The starting design is a 69-residue minibinder whose three helices and single strand lie against the Tol-pal system-associated acyl-CoA thioesterase of Gammaproteobacteria.

Target sequence: MTDNNHLTLPIRVYHEDMDDAGIVYYANYLKFMSRVRSEWLRSLGFDQAASMRDERVTFAVRSVTMDFLRPARLDDLLMVGATLQSFGRASLNFDQEVRLISGELLCRGYVRLACIDVDAFRPRKIPSDFIAKLT

Starting binder sequence: MSEKEMTAEELLELFLKNFNELVKEEMKENGKTDEDLNVRVSINVLDIVMELAKSPEMKEAIRELLFLF

Predicted complex (target, then binder):
Amino acid sequence: MTDNNHLTLPIRVYHEDMDDAGIVYYANYLKFMSRVRSEWLRSLGFDQAASMRDERVTFAVRSVTMDFLRPARLDDLLMVGATLQSFGRASLNFDQEVRLISGELLCRGYVRLACIDVDAFRPRKIPSDFIAKLT
Amino acid sequence: MSEKEMTAEELLELFLKNFNELVKEEMKENGKTDEDLNVRVSINVLDIVMELAKSPEMKEAIRELLFLF
Repeated sequence: MTDNNHLTLPIRVYHEDMDDAGIVYYANYLKFMSRVRSEWLRSLGFDQAASMRDERVTFAVRSVTMDFLRPARLDDLLMVGATLQSFGRASLNFDQEVRLISGELLCRGYVRLACIDVDAFRPRKIPSDFIAKLT
Repeated sequence: MSEKEMTAEELLELFLKNFNELVKEEMKENGKTDEDLNVRVSINVLDIVMELAKSPEMKEAIRELLFLF
């Protein structure tokens, strides 16, 4: 373990993120967290479009557990984080957080990804050149 | 009329809607509000996807759903 397996992105809450009650749809936290994971993968050189086209693999969510603590509201600046907690032969396990800029925790996510063969729709081993980057 | 053919966008929207309703139902069962949530929800996404994949007409929509999450 020689580097930071963590990425955080600022995400502004916009009008389209809101439900009729004036808070962010709970399901939108899934979208925010997914964006951070995608950027984390990109930072390690994983080009999702190229991998699907050429290697016929992608990462997909196997399971998610979400703790919702407090709402997000219009114009909040959310700090959305992803930390790789562990990985296996065919899996990546993330601990994710959504905080206000103040540090207040709004939401936590425990997200397990599986590496998927897109033609067979089955789990497969993570490519070895990607695993090497995780050390 | 019920064709079983869903686009990836339709499947995603249905999933997100059901997820939001699940959170609200969990809040209601535990006497929670939007201002004091403290609610945990867990979903086994891949099991749902694999069950839907048994239907050939869902195959393309499911591929796109895997990509989005």

The binder's first helix rests L16, F19 and V23 on a patch that includes target Y26, A27, L30 and F68. A loop leads into its strand, which pairs through backbone hydrogen bonds with target V64 to F68. The second helix meets target R62 and I116, the third meets target F121, and the tail, residues 66 to 69, reaches target Q48 and M52.

All structures and binding changes here are computational predictions, not measurements. Each round mutates the reference, meaning the best binder so far.

## Round 1

Q: What does L37F+L66E+L68Q, in the loop and tail, do to the starting design?

A: Computed binding goes up, and this becomes the reference. F37 keeps the leucine's contacts and extends to target P71. E66 leaves target A60 and F121 for target M52 and Q48, hydrogen-bonding to the latter through its backbone. Q68 loses a backbone bond to target S34, while binder F67 gains target T58. A more polar tail may settle differently, but no mutation can be credited alone.

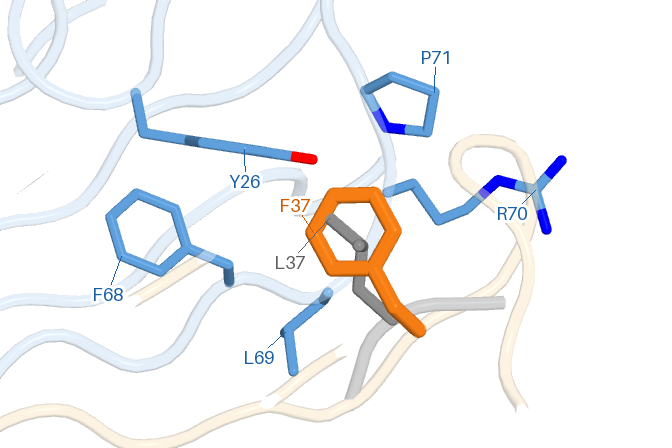
L37F beside target Y26, F68 and P71, with the old side chain gray, the new one orange and target residues blue. The close-ups each come from a single predicted structure, whose polar contacts are dashed; the description keeps to bonds found in a majority of the models.

## Round 2

Q: How does F37P+S42T, in the loop and strand, fare?

A: It is predicted to bind much more tightly, and both mutations are kept. P37 gives up target Y26 and P71 and a backbone bond to target L69, yet stays against target F68, L69 and R70. T42 preserves the hydrogen bond to target T65, and binder K24 gains a salt bridge with target D19. The contacts hardly explain so large a gain. Proline may steady the loop, and threonine generally suits strands.

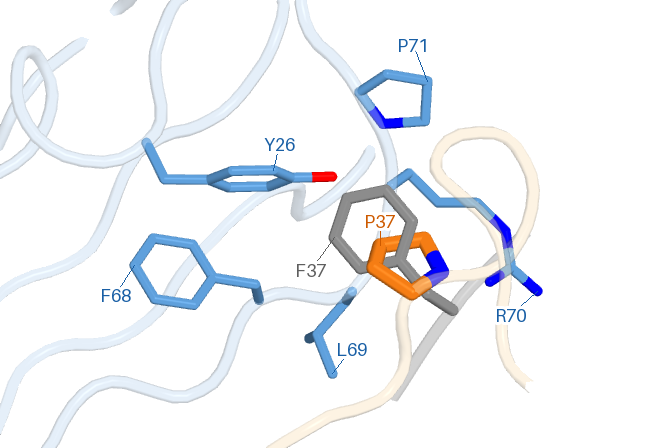
F37P with target Y26 and F68 through P71.

## Round 3

Q: What follows from D34E+R40N+L46T, spanning the loop, strand and second helix?

A: Computed binding falls sharply, so the reference stands. The longer E34 loses the hydrogen bond to target Y26. Neutral N40 replaces a salt bridge to target D67 with a hydrogen bond. T46 keeps its backbone bond, but its shorter side chain no longer lies against target R62 and I116. Any of these losses could contribute.

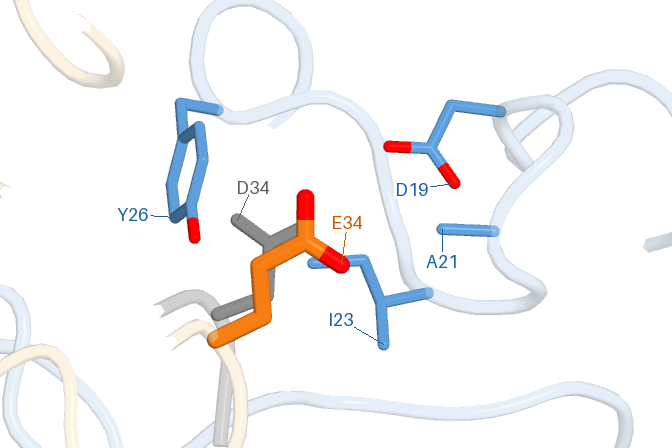
D34E among target D19, A21, I23 and Y26.

## Round 4

Q: And F15V+E35S+D36E, in the first helix and loop?

A: The variant is predicted to bind far more weakly and is set aside. S35 lacks the charge that paired with target R73, plausibly the main cost. V15 loses a faint contact with target L30, and E36 only grazes target L69 and R70.

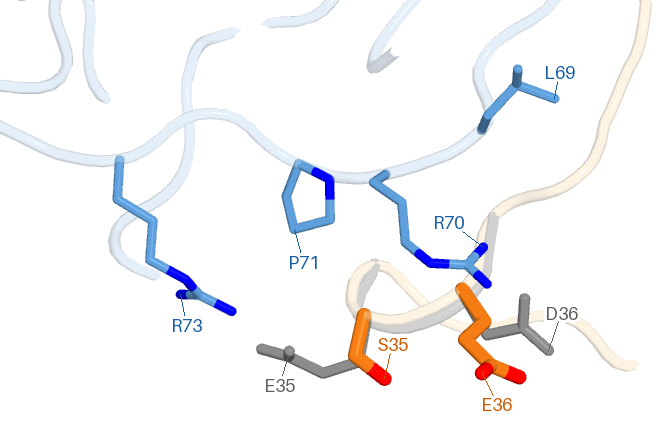
E35S+D36E near target L69, R70, P71 and R73.

## Round 5

Q: What happens with L46F+E66F+Q68L, in the second helix and tail?

A: Computed binding drops steeply, and nothing is kept. F46 adds target P123, and L68 recovers its backbone bond to target S34. F66 abandons target Q48 and M52 for target T58, A60, I116 and F121, the surface binder F67 already uses. The neighboring rings may compete there. Binder R63 also loses its hydrogen bonds to the backbone of target V118 and D119.

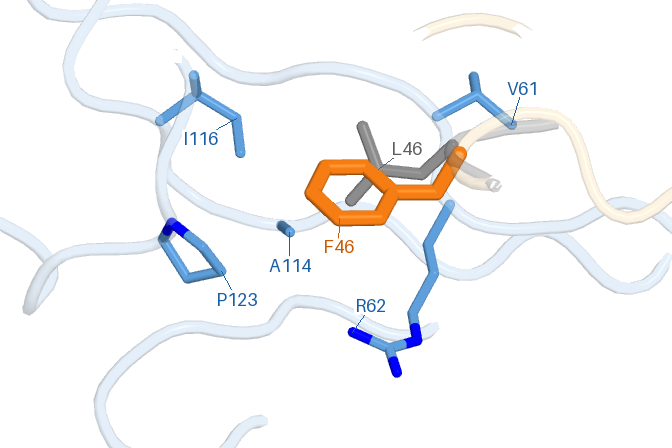
L46F alongside target R62, I116 and P123.

## Round 6

Q: How does the design respond to R63E+F67R, in the third helix and tail?

A: Much weaker binding is predicted, leaving the reference unchanged. E63 still touches target F121 but cannot donate arginine's hydrogen bonds to the backbone of target V118 and D119. R67 meets only target M52, whereas phenylalanine covered target T58, A60, I116, V118 and F121. That largely nonpolar surface probably suits a charged side chain poorly.

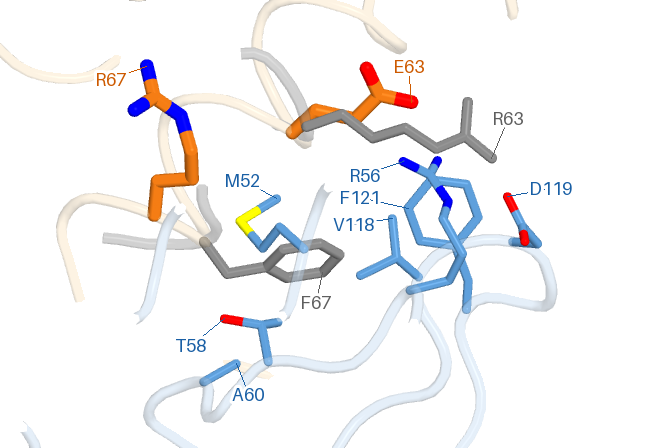
R63E+F67R with target M52, T58, A60, V118, D119 and F121.

## Round 7

Q: What comes of E29R+V49I+K59R, one mutation in each helix?

A: The design is predicted to bind more tightly and becomes the reference. I49 reaches target F121, which the shorter valine did not steadily touch. R59 stays against that ring and adds a hydrogen bond to the backbone of target D119, as binder R63 loses its own. Position 29 has no lasting contact before or after. Binder M50 gains target R122, and binder Q68 bonds to the backbone of target F59. Fuller enclosure of target F121 may explain the gain.

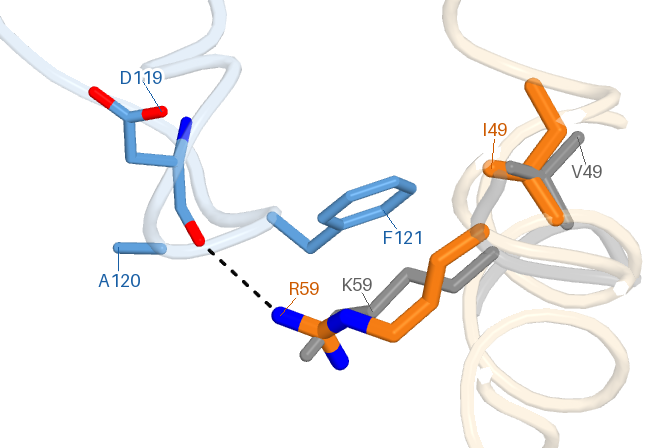
V49I+K59R around target D119, A120 and F121.

## Round 8

Q: Where does D34P+I43M+F67S, in the loop, strand and tail, take binding?

A: Computed binding goes down a long way, and the reference holds. Little S67 cannot cover the nonpolar surface around target I116 and F121. P34 loses the hydrogen bond to target Y26, and the salt bridges to target D19 and R73 disappear. M43 retains backbone pairing with target V64, so the loop and tail look the likelier causes.

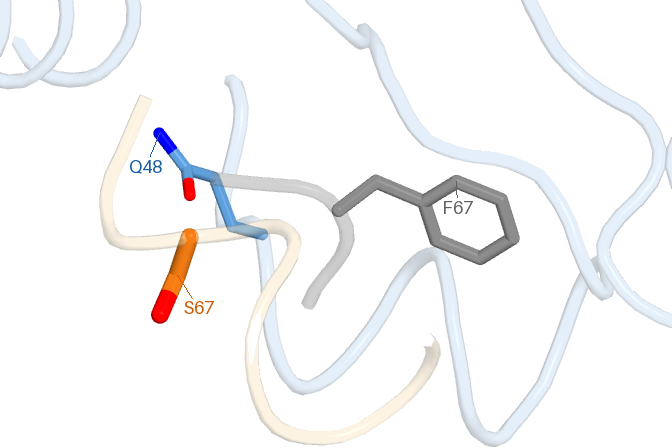
F67S near target Q48, with the old binder overlaid on the new pose.

## Round 9

Q: What about L12K+K32R+F67S, in the first helix, loop and tail?

A: This variant is expected to bind far more weakly and is dropped. Positions 12 and 32 have no stable target contact in either form, while S67 retains only target M52. Binder M50 also lets go of target F121 and R122. Losing the ring at 67 is the likeliest cause, though the other mutations could affect the fold.

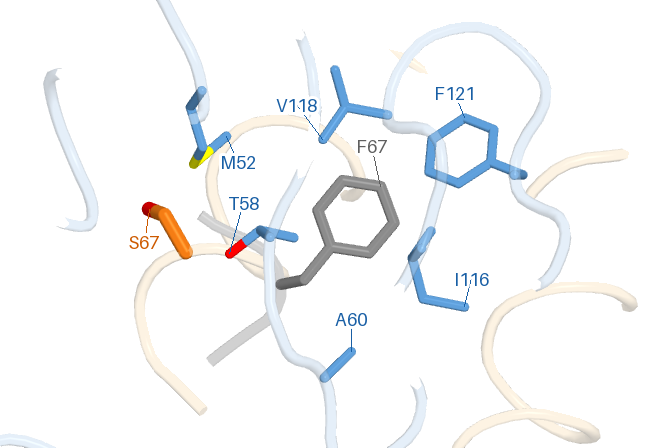
F67S with target M52, T58, A60, I116, V118 and F121.

## Round 10

Q: How does P37L+R63H+F67R, in the loop, third helix and tail, compare with the reference?

A: Computed binding is far lower, so the mutations are discarded. L37 regains target Y26, but H63 loses the hydrogen bond to the backbone of target V118. R67 leaves the nonpolar surface and merely brushes target S34. As in round 6, positions 63 and 67 change together, so their costs cannot be separated.

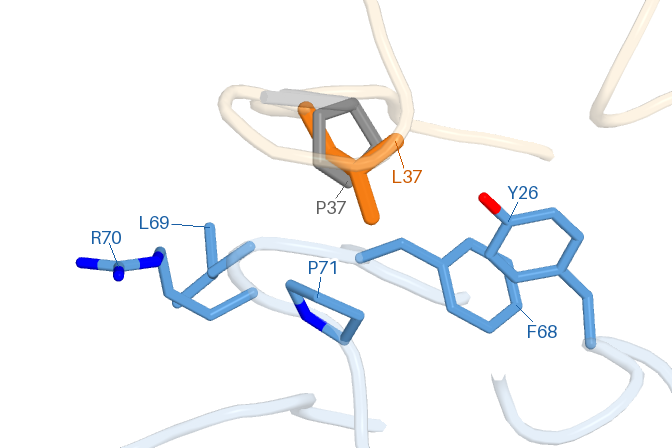
P37L beside target Y26 and F68 through P71.

## Round 11

Q: What is the effect of F15L+K24Q, both in the first helix?

A: Predicted binding weakens, and the reference stays. Uncharged Q24 loses the salt bridge to target D19 and most of its contact with target Y26. L15 gives up only a glancing touch on target L30, which suggests that the lysine matters more.

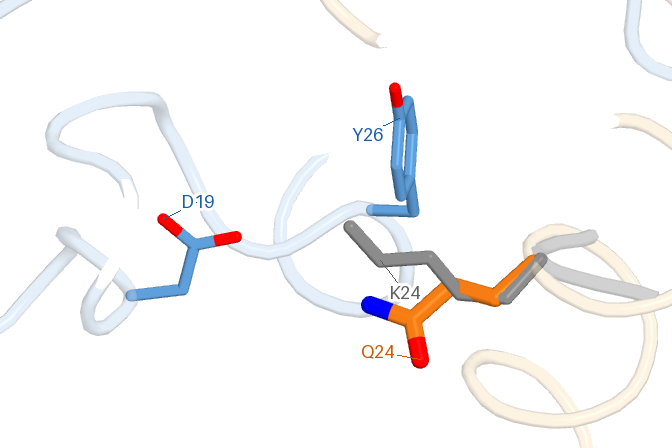
K24Q with target D19 and Y26.

## Round 12

Q: What does V39I+I43M do within the strand?

A: Computed binding goes down, and neither mutation is kept. I39 holds target F68 as valine did, and M43 keeps the backbone bond to target V64, so local contacts do not explain the result. Farther away, binder M50 loses target R122 and binder E66 sits less closely against target Q48.

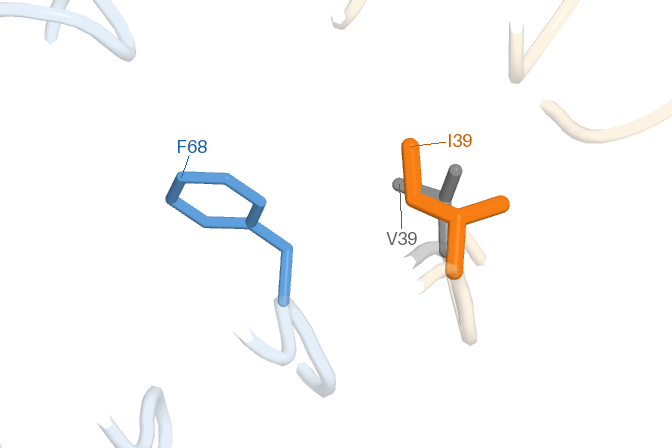
V39I next to target F68.

## Round 13

Q: How does V39A+M50Y+R59G, in the strand and the two helices after it, turn out?

A: It is predicted to bind much more weakly and is not adopted. A39 preserves backbone pairing but loses side-chain contact with target F68. Y50 keeps target F121 without target R122. G59, having no side chain, loses both target F121 and the bond to target D119, and may also loosen its helix.

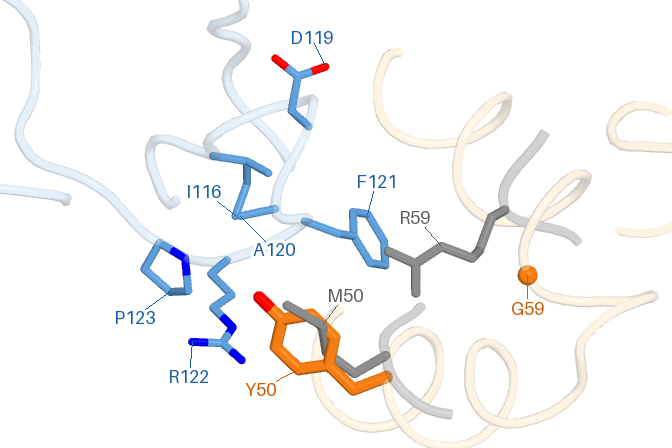
M50Y+R59G near target D119, F121 and R122.

## Round 14

Q: What results from F19L+F69V, in the first helix and at the tail's tip?

A: Binding is computed to weaken, so the reference remains. L19 still meets target A27 and L30 but loses the aromatic target residues Y26 and F68. V69 actually engages more than the phenylalanine did, touching target L30 and V61 and bonding through its backbone to target S34. The missing ring at 19 is therefore the more plausible cost.

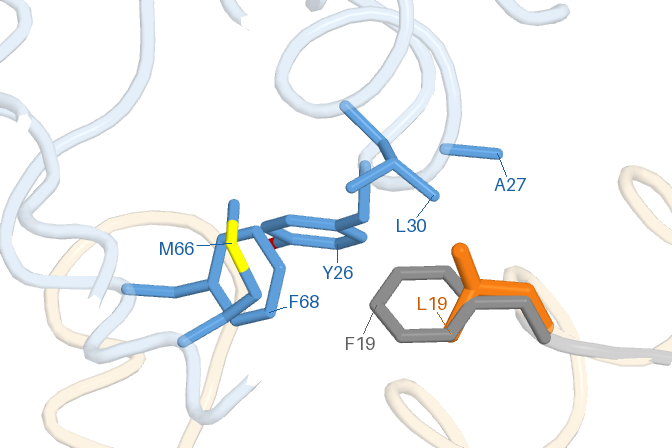
F19L among target Y26, A27, L30, M66 and F68.

## Round 15

Q: And L16Y+F67I, in the first helix and tail?

A: Computed binding declines, and the pair is left behind. Y16 keeps target A27 and K31 and adds target L30. I67 leaves the surface around target I116 and F121, only skimming target Q48 and F59. Hydrophobicity alone seems insufficient at 67, where a ring's reach and flat shape may matter.

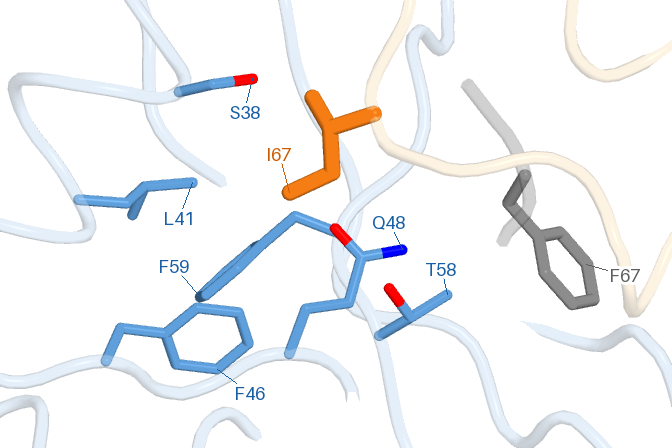
F67I near target Q48, T58 and F59, with the old binder superimposed on the new pose.

## Round 16

Q: What does E35P+D36P+E66A, in the loop and tail, bring?

A: Predicted binding falls greatly, and the reference is retained. P35 touches target P71 but forfeits the salt bridge to target R73, while position 36 stays peripheral. Binder D34 loses target I23 and Y26, suggesting that the prolines reshape the loop. A66 trades target Q48 and M52 for target F121.

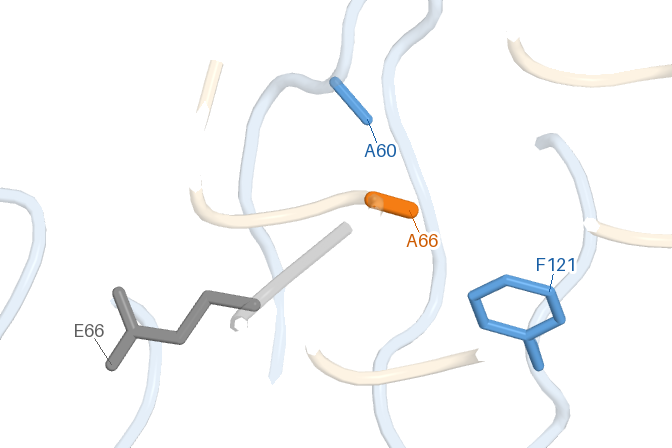
E66A with target A60 and F121, the old binder laid over the new pose.

## Round 17

Q: How does E66D+F67Y+Q68M, all in the tail, perform?

A: It is predicted to bind more weakly and is not carried forward. The shorter D66 hydrogen-bonds to target Q48 but loses target M52. Y67 keeps much of phenylalanine's surface and adds a backbone bond to target V61, yet loses target M52 and V118. M68 gains contacts including target R37, L41 and L113 while giving up the bond to target F59. Rearranging the tail may carry costs elsewhere, since binder L46 and R59 lose bonds to target V61 and D119, respectively.

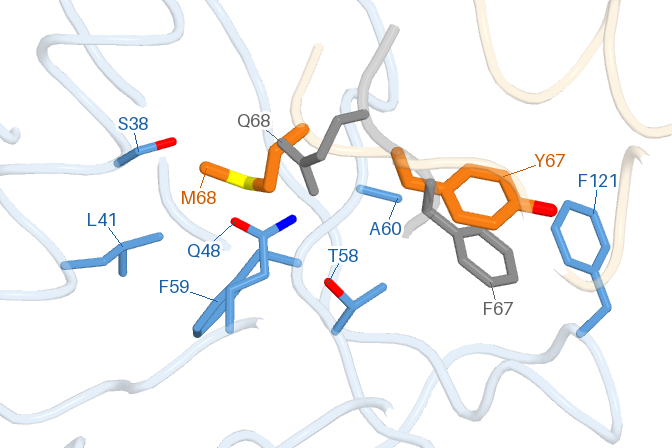
F67Y+Q68M with target L41, Q48, T58, F59, A60 and F121.

## The resulting design

The best design overall comes from round 7 and is predicted to bind far more tightly than the start. It carries E29R+L37P+S42T+V49I+K59R+L66E+L68Q, and its interface is modelled with confidence.

Final binder sequence: MSEKEMTAEELLELFLKNFNELVKEEMKRNGKTDEDPNVRVTINVLDIIMELAKSPEMREAIRELEFQF

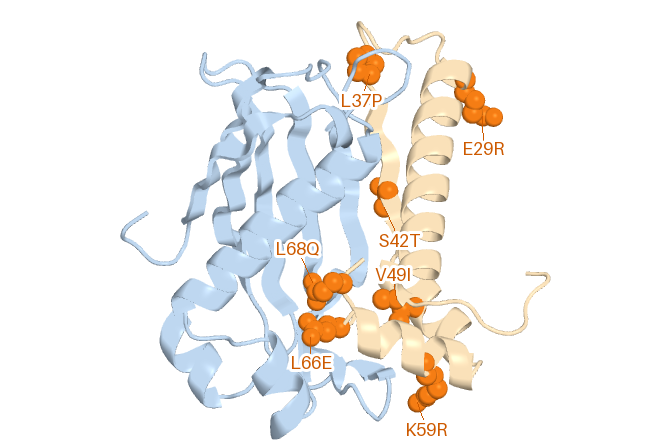
The final complex, with the target pale blue, the binder pale orange and side chains that differ from the start as orange spheres.

## What this target wants

Because mutations always came in groups, preferences at single positions are inferences. The predictions favor a binder strand paired with target V64 to F68, carrying V39, R40, T42 and I43 and preceded by P37. Beside it, they favor an aromatic binder F19 against target Y26 and F68.

They also favor surrounding target F121 and its neighbors with nonpolar binder L46, I49, M50 and especially F67, while arginines at 59 and 63 bond to the target backbone. Polar E66 and Q68 are the preferred flanks for binder F67. Elsewhere, binder K24, E35 and R40 complement the charges of target D19, R73 and D67, and binder D34 hydrogen-bonds to target Y26.

The predictions argue against removing those charges, shrinking binder positions 19 or 59, putting prolines at 34 to 36, or making 66 nonpolar. Every variant replacing binder F67 has lower computed binding, most severely those with serine or arginine there.